Biochemist: The target is a Swiss Army Knife 2H phosphoesterase domain-containing protein from the Vibrio harveyi group, possibly one domain of a longer chain. The binder is a 64-residue minibinder. What surface does it face?
Target sequence: MQTELLKDKLGNEYLAVIVPECLIRETLNSFYAHVGESEFSQMTQRQQIRDRGHYHLTALISPEFHLLKEEQQSSLVNQAVDLQILGLGRVIKDEQRCYYAVASSAAIAHLRESLGLPVKDLHITLGFTQYDIHGVDKGITTLIKGVSNA
Starting design: QSEEREKMLKVIIIMLRQIEFLFGELEEKYRQGDIEEVYETIDEIFERVDQLIQFLKAMAKRLQ

Folding the sequences together gives this model.
Amino acid sequence: MQTELLKDKLGNEYLAVIVPECLIRETLNSFYAHVGESEFSQMTQRQQIRDRGHYHLTALISPEFHLLKEEQQSSLVNQAVDLQILGLGRVIKDEQRCYYAVASSAAIAHLRESLGLPVKDLHITLGFTQYDIHGVDKGITTLIKGVSNA
Amino acid sequence: QSEEREKMLKVIIIMLRQIEFLFGELEEKYRQGDIEEVYETIDEIFERVDQLIQFLKAMAKRLQ
């Protein structure tokens, strides 16, 4: 997998990794088992519409990327990354629920550190009730216990 | 230093203008009764508000 530029709804570029479904299939199966067919279908449909049929992991948010000089921006695209999927995560806030695959990447952690950026909880959004939940921890501490391969 | 701080301020101002634009879109979609697009626009707003808060905190730390 490699880093690439994606665009948000307003056309702003950010640095991300498109994640093939096969990498997160086990996590999607856990999500299905956790919420059941009806909620899984609705929540994943909303995610797929928002993300234009892709699963992705954000390495640099748009403002972080745009703070960089053009030379730095160019050097960060098409960089090889290796993702480790840690399991199914969940956050609940204000009657909304968001489910995601929790991930880690030494390559992305190194990339962010070299730019002086704070550590980022890496995740791949799988679904949400009406809208996603932002500004919250989505790392290891949010993993759902007893839903994974057990 | 000074160049980095100026660029950070410009990014923050752009983010504020984008949030304002999204509130205009939210109002329009709400009046049209397009509930799914209202949810999508709310998502966009919340994401950018969170990003703005992160950048304001970074700016405040640099003043210390």

Structural biologist: It faces a mixed surface on the target. P63, H66 and L67 lie on a helix, with L10 and I61 in nearby loops. Charge comes from D8, K9, R46, R50 and D132. Two further loops complete the site, one running through G116, L117 and P118, the other from Q130 to G135. The binder meets all this with two helices, called helix 1 and helix 2 here.

Biochemist: How is each effect judged?

Structural biologist: Nothing here was measured in a laboratory: the structures are computed, and each effect is called from the interface score of a structure prediction model. Whether any of these designs really binds is unknown.

Biochemist: Start with helix 1 of the binder. What does K7S do?

Structural biologist: This variant is computed to be neutral, so the baseline stays as it is. In the baseline, K7 hydrogen-bonds to the backbone of target residues H66 and L68 and lies against L67. S7 keeps only a faint touch on L67. The lysine's contacts look dispensable in the model, perhaps because its neighbors hold this edge.

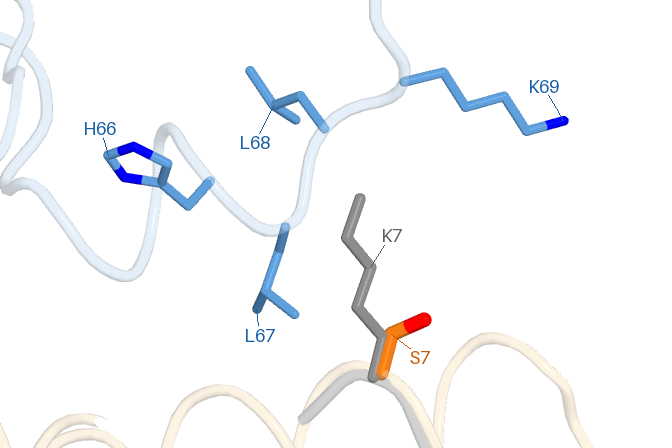
Close-up of K7S near target residues H66, L67, L68 and K69, with the old side chain in gray, the new one in orange and the target in blue. The close-ups each come from a single predicted structure, whose polar contacts are dashed; the text counts only contacts that most of the models share.

Biochemist: One residue along, M8V swaps one hydrophobic side chain for a smaller one.

Structural biologist: By the score it is level with the baseline, which is kept. Both M8 and V8 rest on the target's L67. Elsewhere, binder residues A58 and M59 pick up contacts with P118 and L67, while D43 loses a hydrogen bond to the backbone of D132. A hydrophobic side chain of either size seems to serve here.

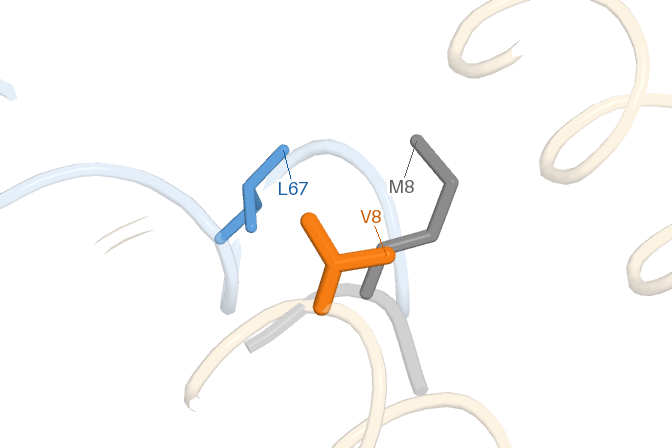
Close-up of M8V beside target residue L67.

Biochemist: Now helix 2, where R48 faces the target's D8. What about R48N?

Structural biologist: R48N is inferior by a wide margin, and the baseline stands. R48 forms a salt bridge with D8 and lies along L10; N48 holds neither. The binder also settles differently on the target: K7 gives up its bonds to the backbone of H66 and L68, and Q18 loses its bond to N12. A few new contacts near L115 to P118 don't make up for this. The likely reason is that asparagine has no charge to pair with D8.

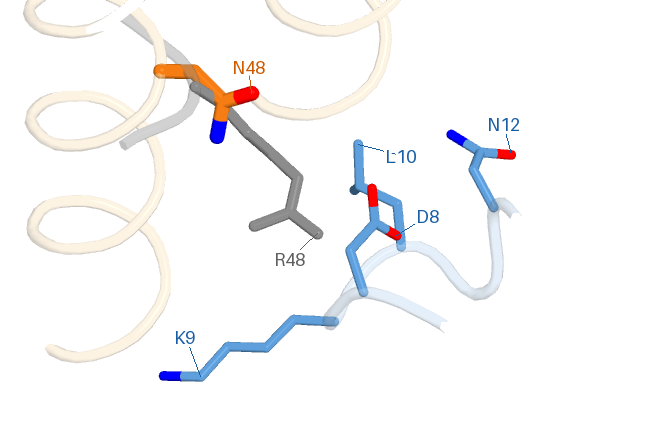
Close-up of R48N near target residues D8, K9, L10 and N12.

Biochemist: Q51N, also on helix 2, shortens a side chain but keeps its amide.

Structural biologist: That substitution is computed to be favorable, and N51 joins the baseline. Q51 touches the target's I61 and P63, and so does N51. The listed contacts are the same before and after, so they don't explain the gain.

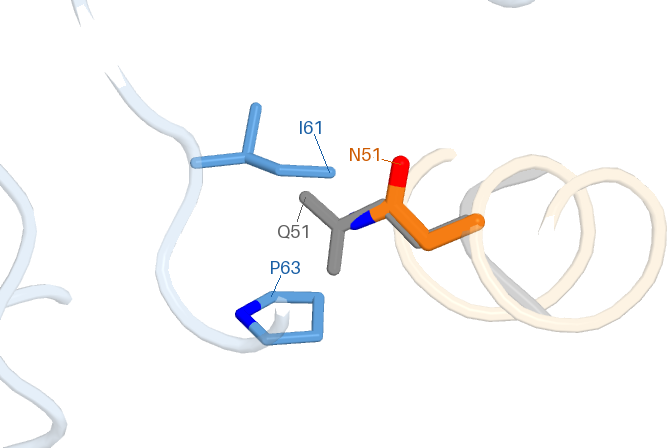
Close-up of Q51N near target residues I61 and P63.

Biochemist: E47 lies against the target's H134. What happens with E47M?

Structural biologist: No real change by the score, so E47 remains. M47 still rests on H134. A few contacts disappear elsewhere, including V11 with L67 and F55 with E64. The position seems not to depend on the glutamate's charge.

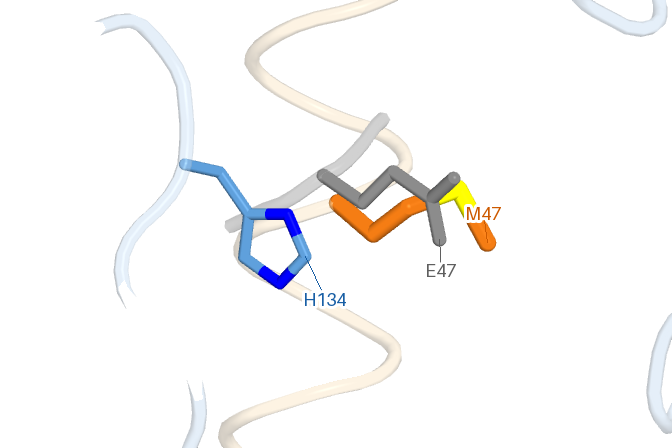
Close-up of E47M beside target residue H134.

Biochemist: Near the end of helix 2, A58 has no lasting contact with the target. What does A58L do?

Structural biologist: A58L is superior by a large margin and becomes part of the baseline. L58 now reaches the target's L117. Other binder residues gain as well: D50 and R62 hydrogen-bond to the backbone of G135 and L115, and Q54 meets I61. V11 and F55 each lose a contact. A larger hydrophobic side chain beside L117 is the probable source of the gain.

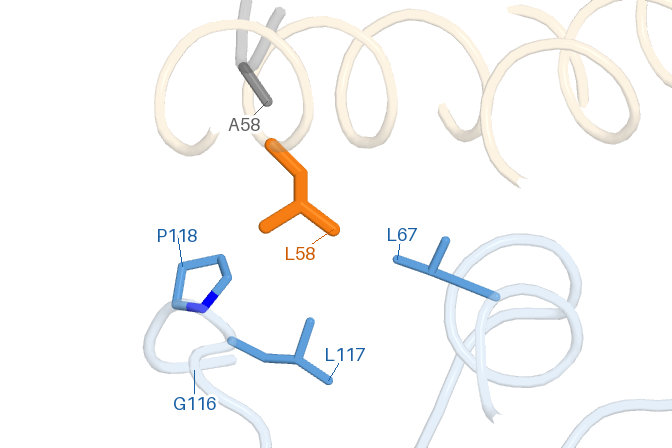
Close-up of A58L near target residues L67, G116, L117 and P118.

Biochemist: K61R is close by and keeps the positive charge.

Structural biologist: It scores about the same as the baseline, which is unchanged. K61 has no lasting contact, and R61 only grazes G116, L117 and P118. Such slight contact probably adds little.

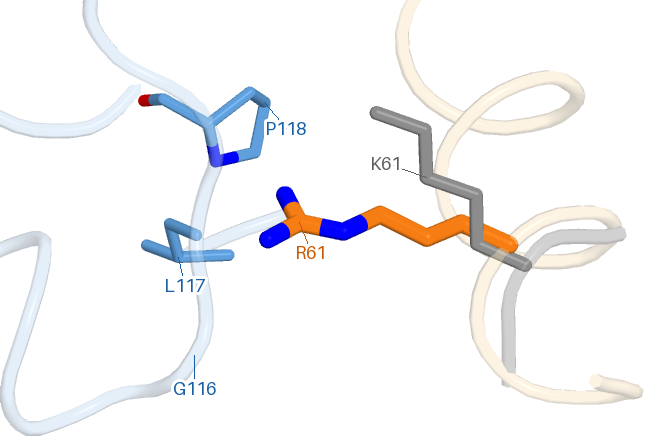
Close-up of K61R near target residues G116, L117 and P118.

Biochemist: At the other end of helix 2, Y39 meets the target's Q130 and Y131. How does Y39Q fare?

Structural biologist: Y39Q is computed to be strongly unfavorable, so the tyrosine stays. Y39 lies against both residues, whereas Q39 makes only fleeting contact. Neighboring contacts go too: the salt bridges from E36 to R46 and from D43 to R50, and I42's contact with Y131. Glutamine lacks the aromatic ring, which probably matters beside Y131.

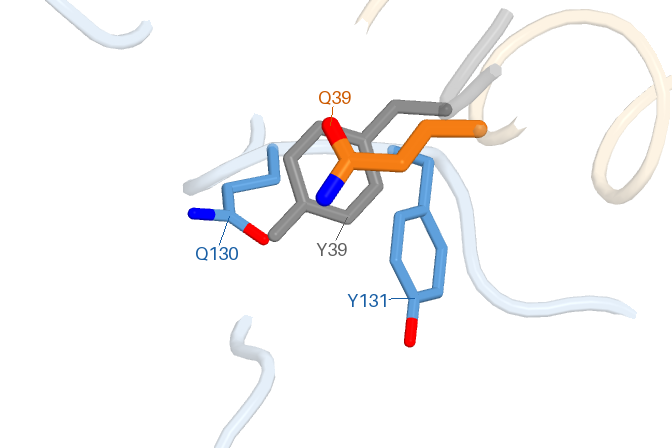
Close-up of Y39Q near target residues Q130 and Y131.

Biochemist: And K10R, back on helix 1?

Structural biologist: Neutral by the score, with no change to the baseline. Neither K10 nor R10 has a lasting contact with the target, and the charge is the same, so little difference would be expected.

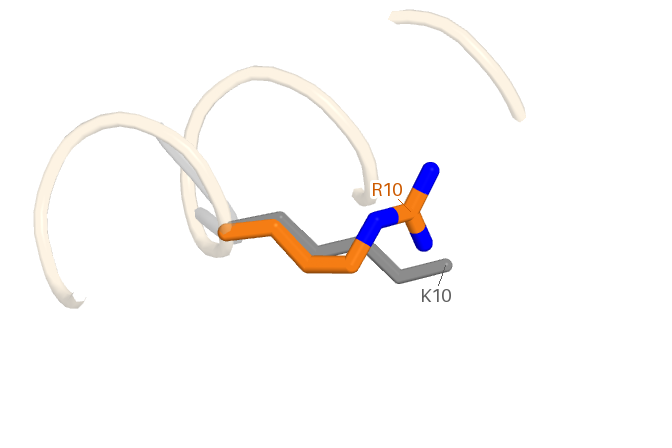
Close-up of K10R, with no target residue close enough to be drawn.

Biochemist: K7 comes up again, this time as K7Q.

Structural biologist: This variant also ranks level with the baseline, and K7 is kept. In the current baseline, K7 bonds to the backbone of the target's L68 and touches L67. Q7 bonds to the backbone of H66 instead and still touches L67. Along with the serine result, this suggests that the position doesn't need a positive charge.

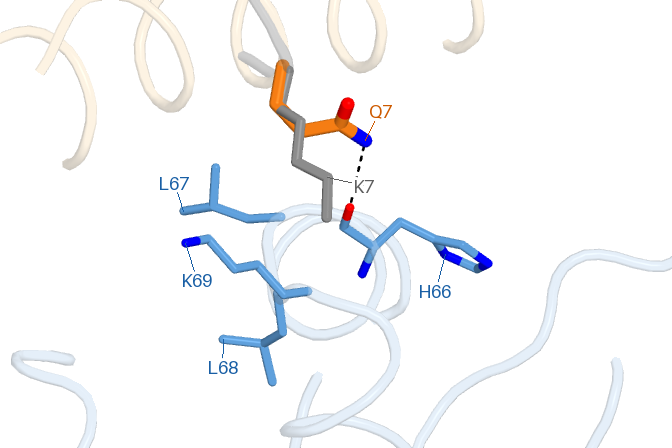
Close-up of K7Q near target residues H66, L67, L68 and K69.

Biochemist: What about E47L?

Structural biologist: It is computed to make no clear difference, so the baseline holds. L47 rests on H134, as E47 does. Binder residue K29 also comes near the target's K9, a pairing of like charges. Leucine, like methionine, seems simply to be tolerated.

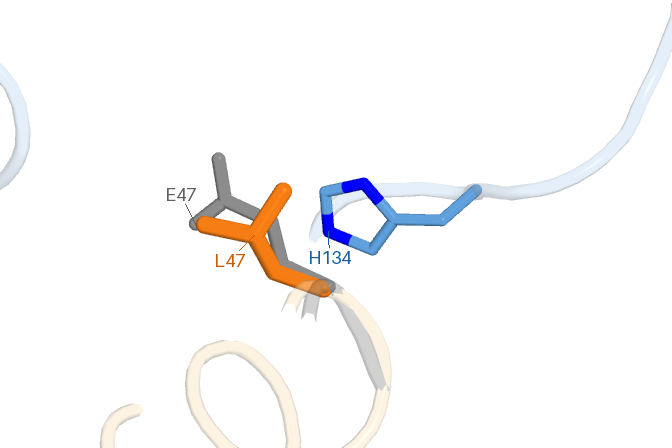
Close-up of E47L beside target residue H134.

Biochemist: E47R reverses the charge at that same position.

Structural biologist: Again the score hardly moves, and E47 stays. R47 keeps the contact with H134 and adds a salt bridge to the target's D8. That extra bridge brings no predicted gain, perhaps because R48 already pairs with D8.

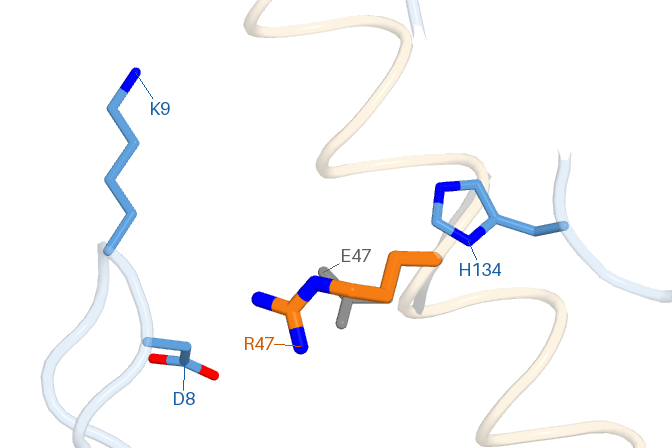
Close-up of E47R near target residues D8, K9 and H134.

Biochemist: D43 has several partners on the target. What does D43V do to them?

Structural biologist: D43V is far inferior by the score, and the aspartate is retained. D43 forms a salt bridge with R50, hydrogen-bonds to H134 and touches Y131 and D132. V43 keeps only Y131. E36, Y39 and I42 lose contacts too. Removing D43 does relieve a like-charge approach to D132, but losing its charge opposite R50 probably costs more.

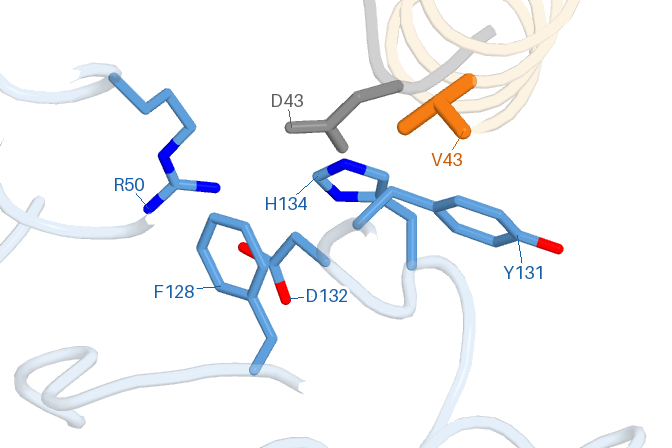
Close-up of D43V near target residues R50, F128, Y131, D132 and H134.

Biochemist: L58N puts a polar side chain against L117.

Structural biologist: The variant is computed to be strongly unfavorable, leaving L58 in the baseline. L58 sits firmly against L117; N58 makes only slight contact with L117 and P118. D50 also loses its bond to the backbone of G135. With the alanine comparison, this points to a need for hydrophobic bulk at the position.

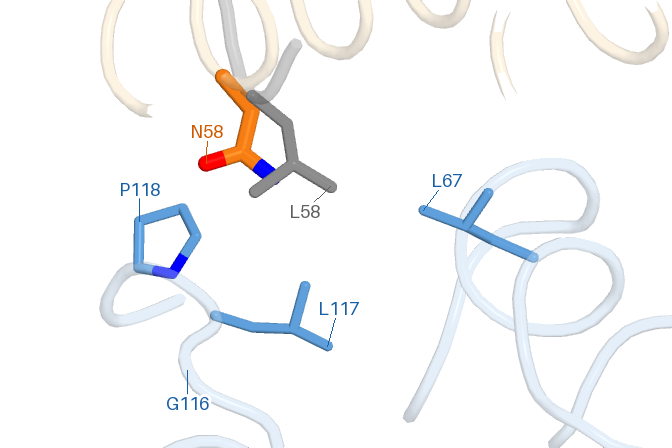
Close-up of L58N near target residues L67, G116, L117 and P118.

Biochemist: R62F, near the binder's C-terminus, trades a charged side chain for an aromatic one.

Structural biologist: It is inferior by the score, though not as severely as L58N, and R62 is kept. R62 hydrogen-bonds to the backbone of the target's L115. F62 cannot make that side-chain bond and finds no lasting contact of its own, a plausible reason for the drop.

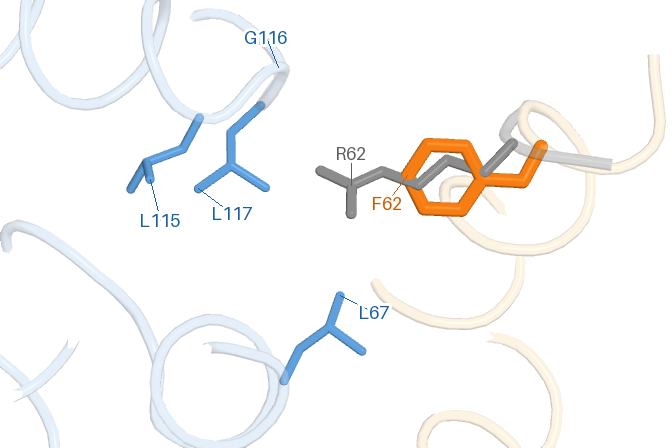
Close-up of R62F near target residues L67, L115, G116 and L117.

Biochemist: Position 48 returns with R48K, which keeps the positive charge.

Structural biologist: R48K is computed to be on a par with the baseline, so the arginine stays. K48 retains the salt bridge with D8 but loses the contact with L10. Compared with the asparagine variant, this suggests that the charge matters more than the touch on L10.

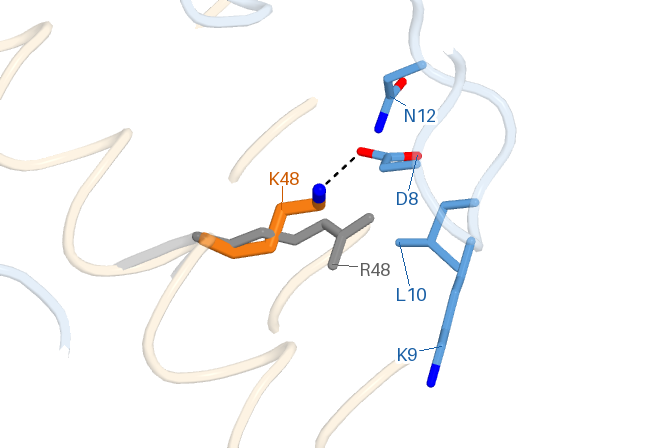
Close-up of R48K near target residues D8, K9, L10 and N12.

Biochemist: On helix 1, V11I adds a little hydrophobic bulk.

Structural biologist: V11I is superior by the score, and I11 enters the baseline. V11 touches the target's P63 and H66; I11 touches both and reaches L67 as well. K7 gains a bond to the backbone of L67, while N51 loses its contact with P63. The larger side chain probably helps by covering more of this hydrophobic patch.

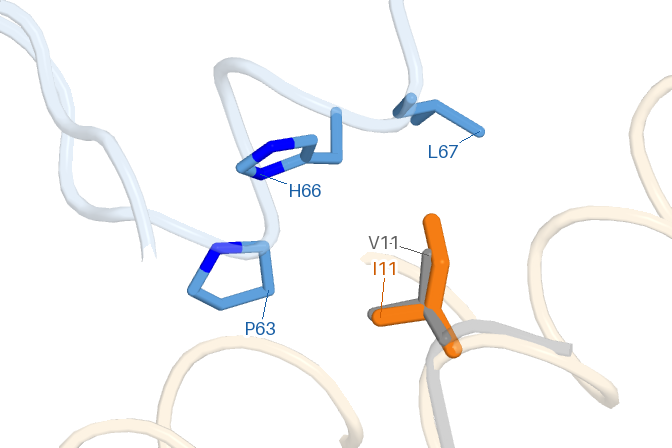
Close-up of V11I near target residues P63, H66 and L67.

Biochemist: What of E47N?

Structural biologist: It scores much like the baseline, which keeps E47. N47 still lies against H134. A small polar side chain is thus tolerated here too, alongside the hydrophobic and positively charged ones.

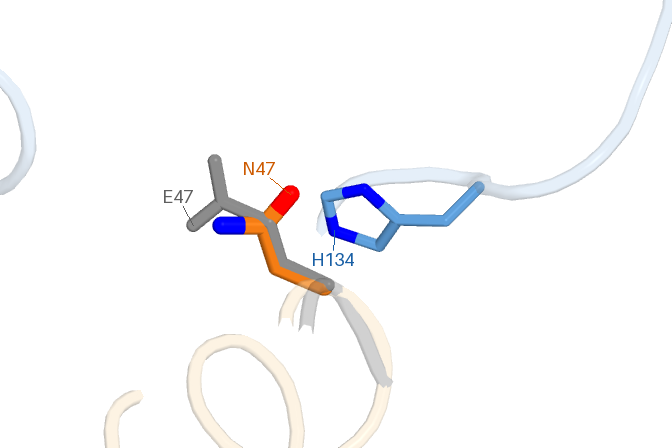
Close-up of E47N beside target residue H134.

Biochemist: And E40Y, where E40 faces the target's K9?

Structural biologist: The score shows no meaningful change, so E40 remains. E40's salt bridge with K9 is lost, and so is D43's bond to the backbone of D132. Y40 lies against R50 instead. That new contact may offset the losses.

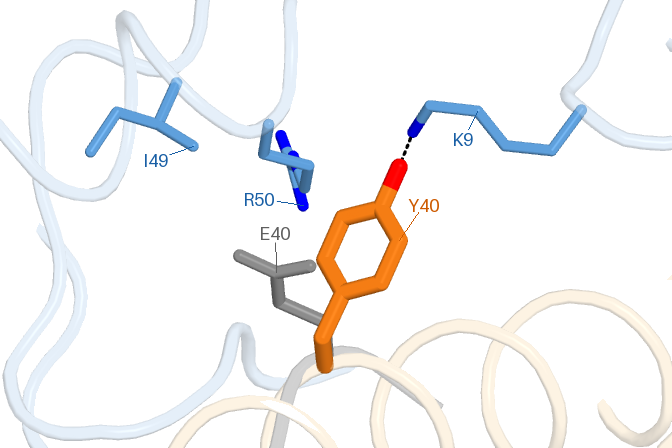
Close-up of E40Y near target residues K9, I49 and R50.

Biochemist: Which design ends up best?

Structural biologist: The best is the baseline carrying V11I + Q51N + A58L. It is far superior to the starting design by the score, and its interface is predicted with confidence.
Final design: QSEEREKMLKIIIIMLRQIEFLFGELEEKYRQGDIEEVYETIDEIFERVDNLIQFLKLMAKRLQ

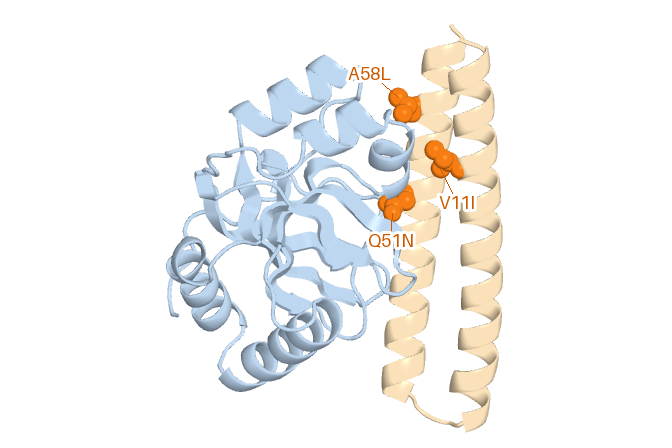
The whole final complex, with the target in pale blue, the binder in pale orange and the side chains that differ from the start as orange spheres.

Biochemist: So what does this target want from a binder?

Structural biologist: The predictions favor hydrophobic side chains where helix 1 meets P63, H66 and L67. Isoleucine is preferred to valine at position 11, and position 8 accepts methionine or valine. Near L117, position 58 calls for a large hydrophobic side chain: leucine outranks both alanine and asparagine.

Biochemist: And the charged and aromatic positions?

Structural biologist: Position 48 needs a positive charge opposite D8, since arginine and lysine score alike and asparagine does far worse. At 43, the predictions favor aspartate facing R50 and H134, and at 39, tyrosine against Q130 and Y131. Each of those two rests on a single substitution, so the exact requirement is less certain. R62 is preferred to phenylalanine, probably for its bond to the target's backbone. Asparagine at 51 helps for reasons the contacts don't show.

Biochemist: Where is there freedom, and what should be avoided?

Structural biologist: Position 47 tolerates everything tried, and position 7 accepts serine or glutamine. The single changes at 10, 40 and 61 are also neutral. What the predictions warn against is removing the charge at 43 or 48, the aromatic ring at 39 or the hydrophobic bulk at 58. They also suggest that an added contact, even a salt bridge like R47's, doesn't guarantee a better score.